Designing a minibinder against small ribosomal subunit protein bS6

The target is small ribosomal subunit protein bS6 from Chrysiogenaceae: MKKYELMFILKPELDEQQLADYIARVDGIIARYEGTIDKFENWGKKKLAYEIDNKSFGFYYLYHLSCASALIDELERNFKISDEMMRFISLRLDKKALEALSKAEQSKAAAAQAQTAQYAASVSAEEPESEDAEAPAAAQEESEA

The starting binder has 74 residues: NELEAFFLERMQIVDNLDEFRKVLKFMFSLYGLKSLKEARKKFEKIAKKADDKEKLEKRLKVFKKKLKEYEKNQ

Modelled complex:
């Protein structure tokens, strides 16, 4: 068993059902090859740095897998023939790489907590009488219906 | 750009030249880079904008070393 990181980008014209169906196919292949999904992230729709086939956006997905290389080979084979696929990459992660990623994740979480606390303090200090003024507008709209 | 930071990190993490080559080719296709010189310039700009300059300078040094190894083996 080895650890892999898999990223792929699906075409922007796919709707929610088509995206879900594609992910179900990927998950089915993983299950058939007895792979374990250690991590799954849906990054959503993101702008491409370069226009591909007249498209400026794509749907990004990230997996971490514990599996034999045969699963990765099969996934890549399927990706190469898929009409839904724009780009994909698979990377093997050794123990050192996994430790580096875990350490980076901890550092990002700590920084995010500090920024959130600073933002919350700033908002409380500036505060916001304008938020109270919006309630009357909603009531007026109901009377018109 | 978070995608650029993501792949710069991956280039430093992978020890294998083949995996480094895969990430580099993927970045070329995703960002429209046409040469190794352009790739180096782009990653230098990312390193200058980072909050932790010492960490990103170290990553850039590793990137440049691996890039030289890649060119030598072509």
């Amino acid at each position: 068993m080895k650890k892999y990181e898999l990223m792929f980008i699906l075409k922007p014209e796919l709707d929610e059902q088509q995206l879900a169906d594609y992910i179900a196919r990927v998950d089915g292949i993983i299950a058939r090859y007895e792979g374990t999904i250690d991590k799954f992230e849906n990054w959503g729709k993101k702008k491409l740095a370069y226009e591909i086939d007249n498209k400026s956006f794509g749907f990004y997905y990230l997996y971490h897998l514990s599996c034999a290389s045969a699963l990765i080979d099969e996934l890549e084979r399927n990706f190469k023939i898929s009409d839904e696929m724009m780009r994909f990459i698979s990377l093997r992660l050794d123990k050192k790489a996994l430790e580096a990623l875990s350490k980076a994740e901890q550092s990002k979480a700590a920084a995010a907590q500090a920024q959130t606390a600073q933002y919350a303090a700033s908002v409380s200090a500036e505060e916001p009488e304008s938020e109270d003024a919006e309630a009357p507008a909603a009531a007026q709209e109901e009377s018109e219906a | 750009n978070e995608l650029e930071a993501f792949f710069l990190e991956r280039m430093q993490i992978v020890d294998n030249l083949d995996e480094f080559r895969k990430v580099l080719k993927f970045m070329f296709s995703l960002y429209g880079l046409k040469s190794l010189k352009e790739a180096r310039k782009k990653f230098e700009k990312i390193a200058k904008k980072a909050d932790d300059k010492e960490k990103l300078e170290k990553r850039l040094k590793v990137f440049k070393k691996k890039l030289k190894e890649y060119e030598k083996n072509q």

The site is a sheet with neighbouring loops and a helix. On the target, Met7, Trp43, Ile89 and Leu91 offer nonpolar surface among the charges of Glu5, Lys46 and Arg87. The binder's first helix runs from target Trp43 toward Leu101, and its second lies along the target strand bearing Arg87 to Leu91.

All structures and binding effects here are computed, and none is measured. Each candidate is made from the baseline, the best design so far, and compared with it.

1. What happens when F6H, in the first helix, is combined with Y31N, in a loop? Result: predicted affinity is about the same, and neither mutation is kept. Binder Phe6 rests on target Met7 and Trp43, whereas His6 keeps Trp43 and trades Met7 for a hydrogen bond to target Glu5. Binder Tyr31 lies against target Ala49, but the smaller Asn31 only grazes Ala49 and Tyr50. The new bond may offset the lost packing, though the two mutations cannot be judged separately.

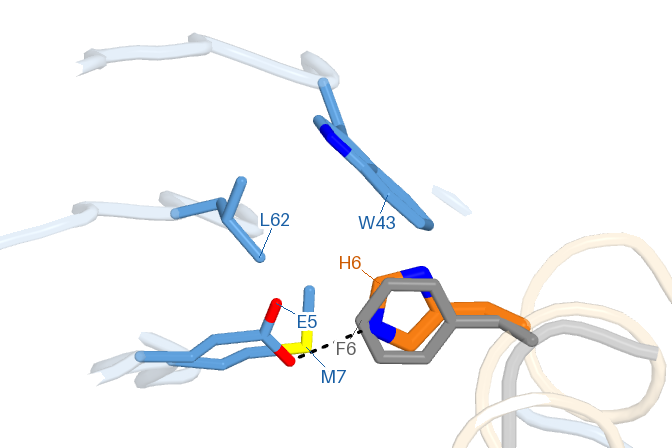
F6H is shown with the old side chain in gray, the new one in orange, and target Glu5, Met7, Trp43 and Leu62 in blue. Throughout, dashed lines are the polar contacts of just the one model drawn; a bond that most other predictions lack is treated as absent in the text.

2. How does the binder respond to D15F, in the loop between its first two helices? Result: predicted affinity decreases, and the baseline stays. Binder Asp15 sits near the like charge of target Asp94, so removing it might seem attractive. With Phe15, however, the binder cannot be placed reliably. A large nonpolar ring may suit this charged edge poorly, but there are no dependable contacts to confirm that.

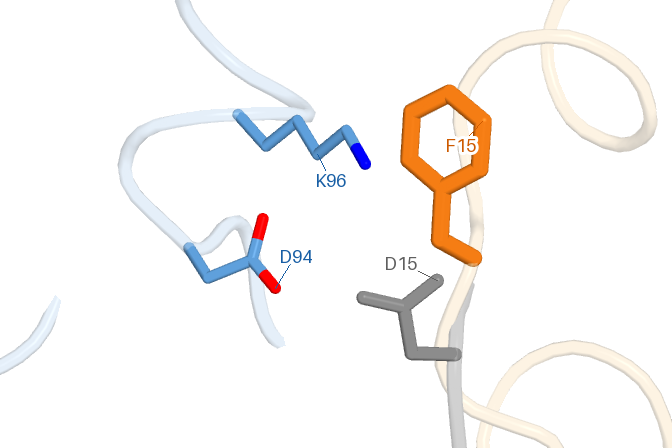
D15F is shown with target Asp94 and Lys96.

3. What do two aromatic mutations in the second helix, K22W and L30F, do? Result: the candidate is expected to be a weaker binder and is set aside. In the baseline, binder Lys22 hydrogen-bonds to the backbone of target Ser90, and binder Leu30 bonds backbone to backbone with target Tyr50. The candidate's position on the target is uncertain, so the fate of these bonds is unknown, and neither mutation can be singled out.

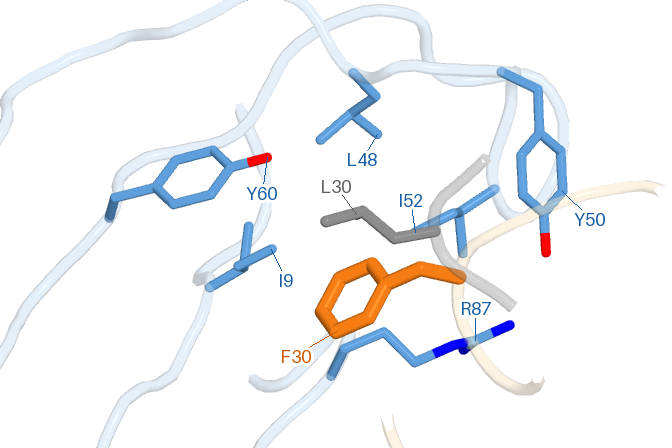
L30F is shown among target Ile9, Leu48, Tyr50, Ile52, Tyr60 and Arg87.

4. What about L30R on its own? Result: it is predicted to be harmful, so binder Leu30 remains. Arginine could in principle make the same backbone bond to target Tyr50, which suggests that the trouble lies in accommodating its long, charged side chain. This is tentative, since the model again finds no trustworthy arrangement.

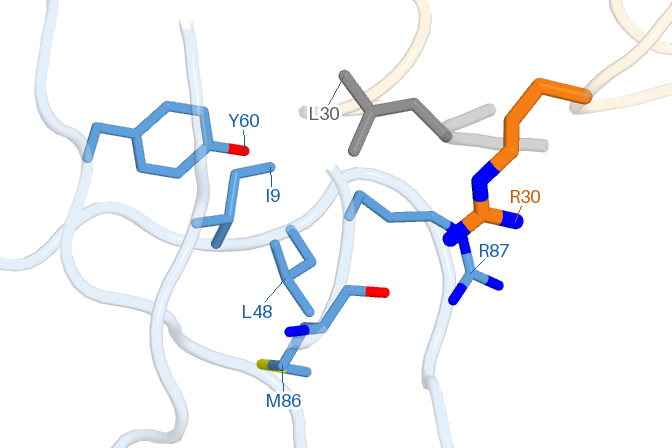
L30R, laid onto the earlier design's pose, is shown with target Ile9, Leu48, Tyr60, Met86 and Arg87.

5. What follows from F6Y, which adds a hydroxyl to a ring in the first helix? Result: predicted affinity increases greatly, and this becomes the baseline. Binder Tyr6 keeps the phenylalanine's contacts with target Met7 and Trp43, while also touching and hydrogen-bonding to target Glu5. Histidine makes that bond without Met7, so the likely advantage of tyrosine is having both. Elsewhere, binder Glu2 settles against target Trp43 and Lys46, and binder Lys22 against target Ile89. Binder Leu3 loosens from target Trp43 and Tyr60, and binder Phe7 leaves target Met7.

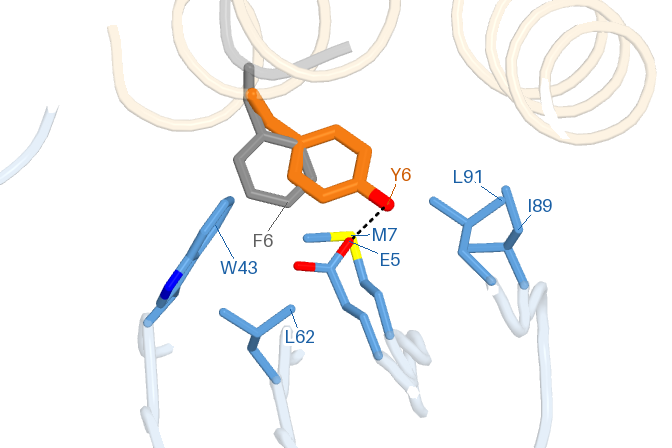
F6Y is shown with target Glu5, Met7, Trp43, Leu62, Ile89 and Leu91.

6. How does N1S, at the binder's amino terminus, fare? Result: it is predicted to be harmless but brings no clear gain, and it is not kept. Neither Asn1 nor Ser1 makes a lasting contact with the target, which probably explains why exchanging these polar residues matters little.

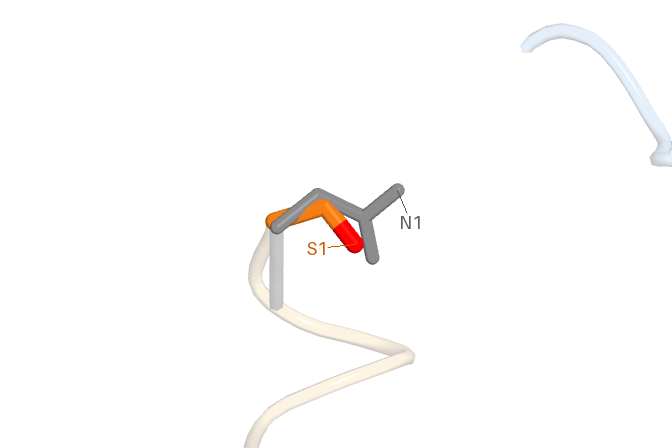
N1S is shown with no target residue close enough to draw.

7. What is the effect of L3Q, near the start of the first helix? Result: the modelled interface deteriorates sharply, and the baseline stands. Binder Leu3 only brushes target Trp43 and Tyr60. Gln3 lies against Tyr60 and hydrogen-bonds to it and to the backbone of target Lys47. Binder Arg10 gains contact with target Leu91, but binder Lys22 loses target Ile89, and binder Ser29 loses its backbone bond to target Tyr50. A polar group must shed water to enter an interface, and the new bonds may not repay that cost.

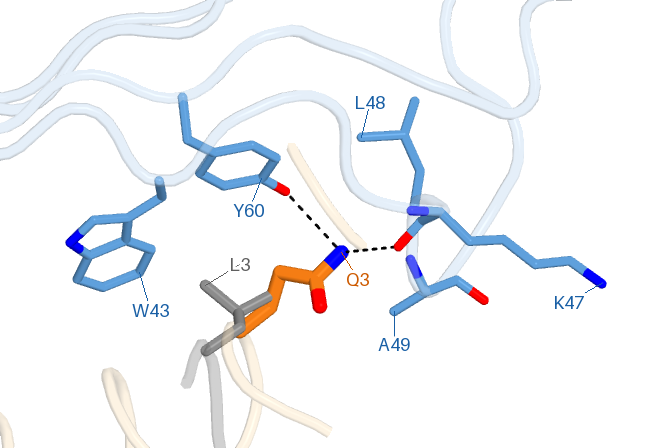
L3Q is shown with target Trp43, Lys47, Leu48, Ala49 and Tyr60.

8. How does a smaller polar residue do there, with L3S? Result: it comes out far behind in the prediction and is dropped. Binder Ser3 rests against target Tyr60, but leucine's light touch on target Trp43 is gone, as is the contact of binder Lys22 with target Ile89. Losses with two sizes of polar residue suggest that leucine's nonpolar character matters.

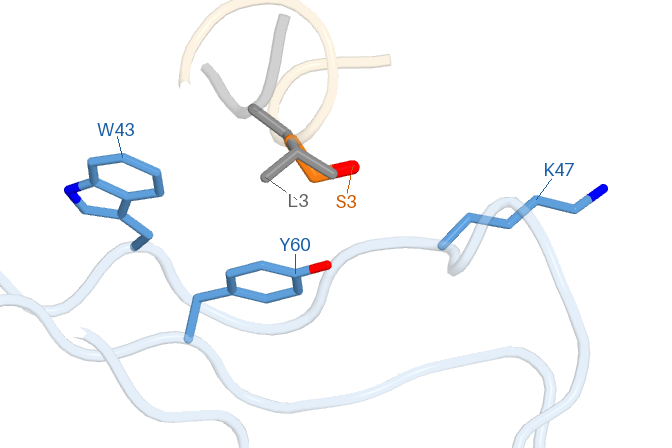
L3S is shown with target Trp43, Lys47 and Tyr60.

9. What comes of removing two negative charges, with E2M in the first helix and D15N in the following loop? Result: the modelled interface improves, and both mutations enter the baseline. Binder Met2 stays against target Trp43, a natural partner for its flexible nonpolar chain, but gives up the glutamate's packing and salt bridge with target Lys46. Binder Asp15, which by this stage forms a salt bridge with target Lys96, becomes an asparagine that hydrogen-bonds to target Asp94. A neutral amide plausibly suits that acidic neighbour better, but either mutation could account for the gain.

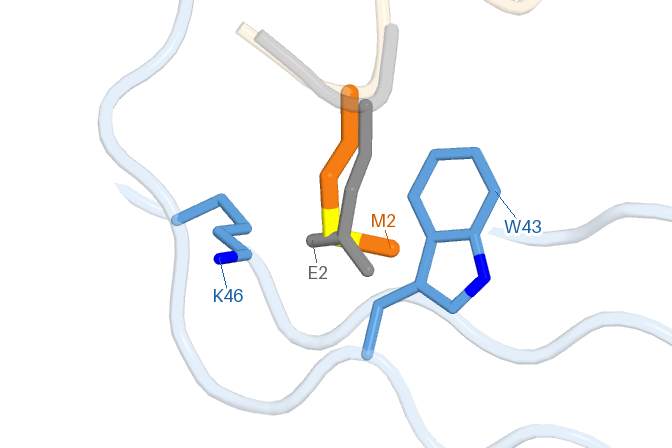
E2M is shown with target Trp43 and Lys46.

10. What does a negative charge in the first helix do, introduced by L3E? Result: predicted affinity decreases steeply, so Leu3 stays. In place of leucine's glancing contacts with target Trp43 and Tyr60, binder Glu3 presses on Tyr60 and hydrogen-bonds to it. Binder Ser29 loses its backbone bond to target Tyr50. Partly burying a charge probably costs more than the added bond returns.

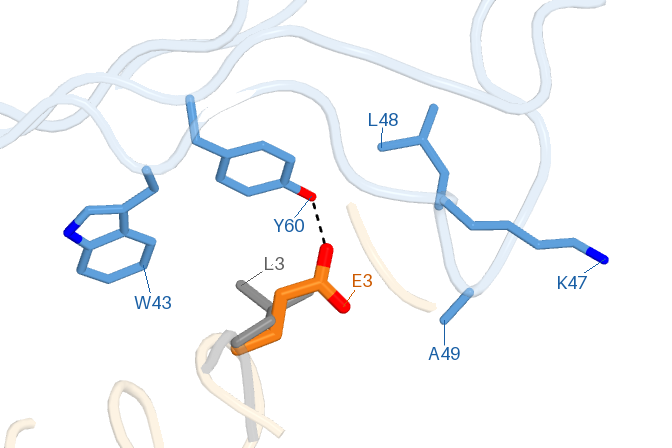
L3E is shown with target Trp43, Lys47, Leu48, Ala49 and Tyr60.

11. What happens with F26V, in the second helix? Result: the candidate is expected to be a much weaker binder and is discarded. Binder Phe26 spans target Met7, Arg87, Phe88 and Ile89, while Val26 reaches only Ile89. Binder Leu3, Arg10 and Ser29 gain contacts with target Tyr60, Leu91 and Arg87 respectively, but Ser29 loses its backbone bond to target Tyr50. Valine appears too small to cover this part of the sheet, and its branching near the backbone is also less suited to a helix.

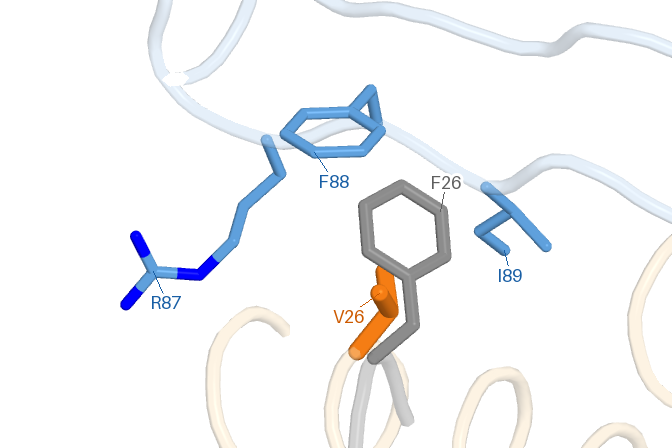
F26V is shown with target Arg87, Phe88 and Ile89, with the old binder laid onto the new pose.

12. How does shortening a loop side chain with N15A affect the design? Result: it comes out about level in the prediction, and the baseline keeps Asn15. The hydrogen bond from binder Asn15 to target Asp94 gives way to a faint contact from alanine. That bond therefore seems to contribute little. If D15N helps in candidate 9, removal of the charge is the likelier reason.

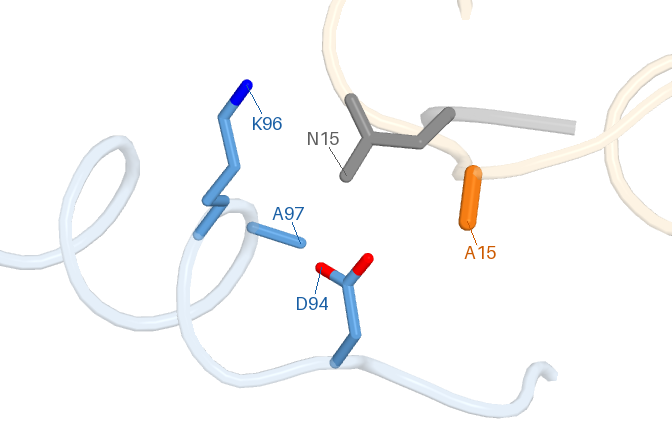
N15A is shown with target Asp94, Lys96 and Ala97.

13. What does L3S do now that the baseline carries Met2 and Asn15? Result: it is predicted to be harmful, though less severely than before, and is not adopted. Binder Leu3 skims target Trp43 and Tyr60, whereas Ser3 skims only Tyr60, and binder Arg10 gains contact with target Leu91. These small shifts do not explain the loss well, but the preference for leucine holds in both backgrounds.

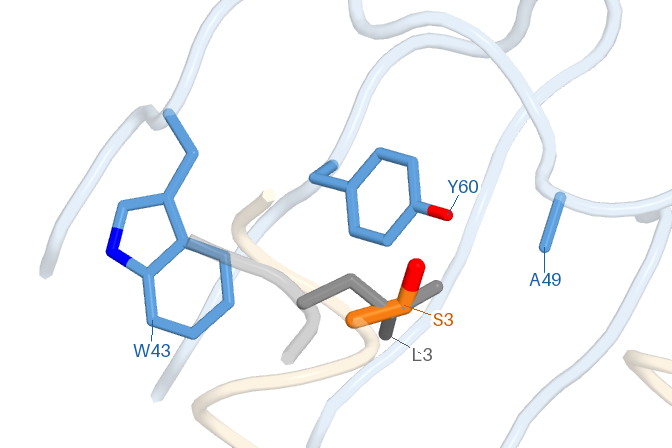
L3S is shown with target Trp43, Ala49 and Tyr60.

14. What if both interface helices receive an isoleucine, through L3I and F26I? Result: the modelled interface deteriorates greatly, and neither is kept. Binder Ile3 sits more firmly on target Trp43 and Tyr60 than leucine does. Binder Ile26 retains target Arg87 and Ile89 but loses Met7 and Phe88. The resemblance to F26V points toward the missing ring, although L3I is not tested alone and may share responsibility.

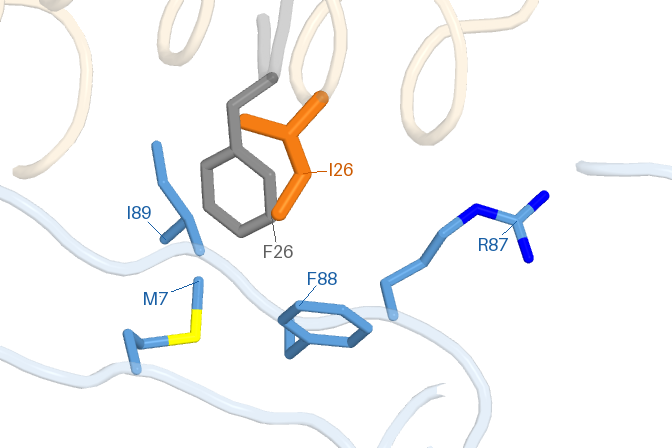
F26I is shown with target Met7, Arg87, Phe88 and Ile89.

15. How does R59Y, in the binder's fourth helix, fare? Result: it comes out ahead in the prediction and joins the baseline. Neither Arg59 nor Tyr59 makes a lasting contact with the target, so direct contacts do not explain the gain. Elsewhere, binder Leu3, Glu9 and Arg10 gain packing against target Tyr60, Leu101 and Glu5 respectively, while binder Ser29 loses its backbone bond to target Tyr50. The mutation may act indirectly, by altering how the helices sit together.

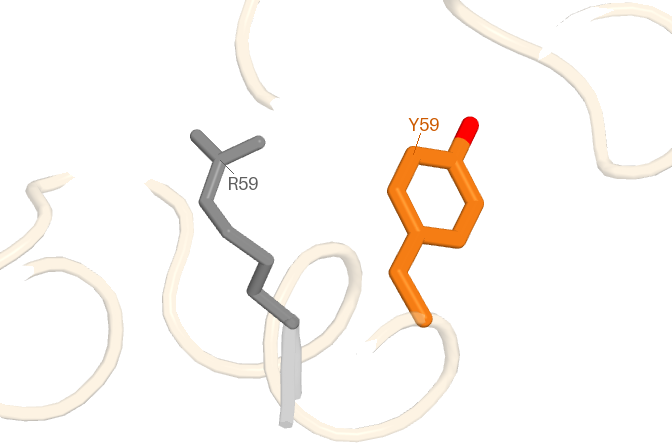
R59Y is shown with the old binder laid onto the new pose and no target residue close enough to draw.

16. What is the effect of pairing M2E in the first helix with L30F in the second? Result: predicted affinity decreases, and the baseline is unchanged. Binder Glu2 regains its salt bridge with target Lys46 but lacks the methionine's contact with target Trp43. Binder Phe30 keeps the contacts that Leu30 now has with target Ile9 and Arg87, and adds Leu48 and Tyr50. Losing the Trp43 contact or crowding the site with a ring could be responsible, and this pair cannot distinguish them.

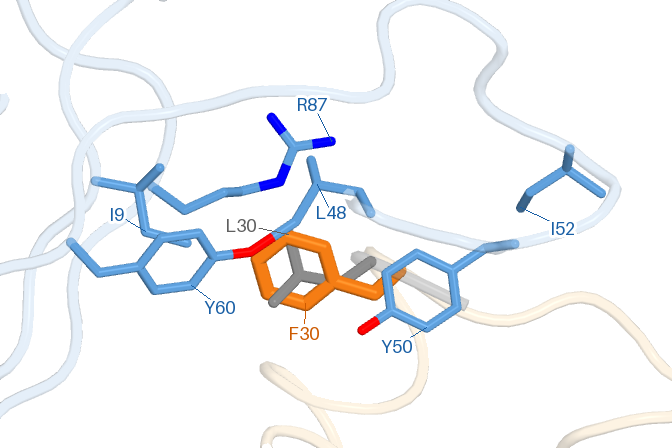
L30F is shown with target Ile9, Leu48, Tyr50, Ile52, Tyr60 and Arg87.

The best design is candidate 15, which carries E2M, F6Y, D15N and R59Y. Its interface is modelled with confidence, and it is expected to be a much stronger binder than the starting design.

Its sequence is: NMLEAYFLERMQIVNNLDEFRKVLKFMFSLYGLKSLKEARKKFEKIAKKADDKEKLEKYLKVFKKKLKEYEKNQ

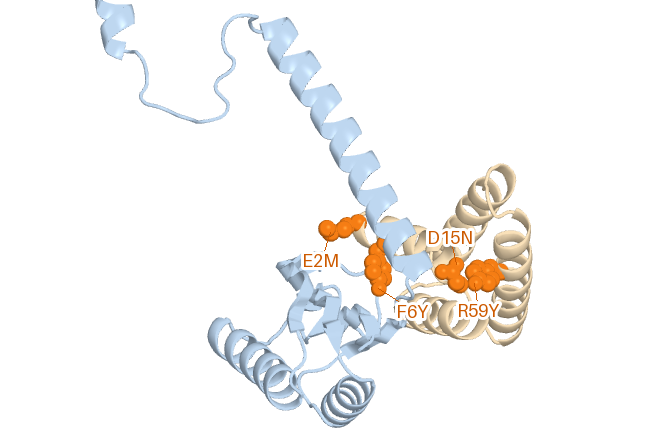
The whole final complex is shown with the target in pale blue, the binder in pale orange, and the side chains from E2M, F6Y, D15N and R59Y as orange spheres.

What, then, does this target want from a binder? The predictions favor two aromatic side chains against its sheet. Binder Tyr6 covers target Met7 and Trp43 while bonding to Glu5, and binder Phe26 reaches from target Met7 to Arg87, Phe88 and Ile89. They also favor leucine at binder position 3, beside target Tyr60, however light its contacts look. In the final model, binder Arg10 adds a salt bridge with target Glu5, binder Ile13 meets the target helix, and binder Val23 covers target Leu91, though none of these is tested by mutation.

At the edges, the predictions favor binder Met2 together with a modest, neutral residue at position 15, where asparagine and alanine do about equally well. Away from the interface, they favor Tyr59. They disfavor polar or charged residues at position 3, smaller branched residues at 26, phenylalanine at 15 and arginine at 30. Phenylalanine at 30 is doubtful too, although it is tested only alongside other mutations. Overall, the predictions favor keeping the nonpolar cover of the sheet and adding hydrogen bonds where they leave it intact.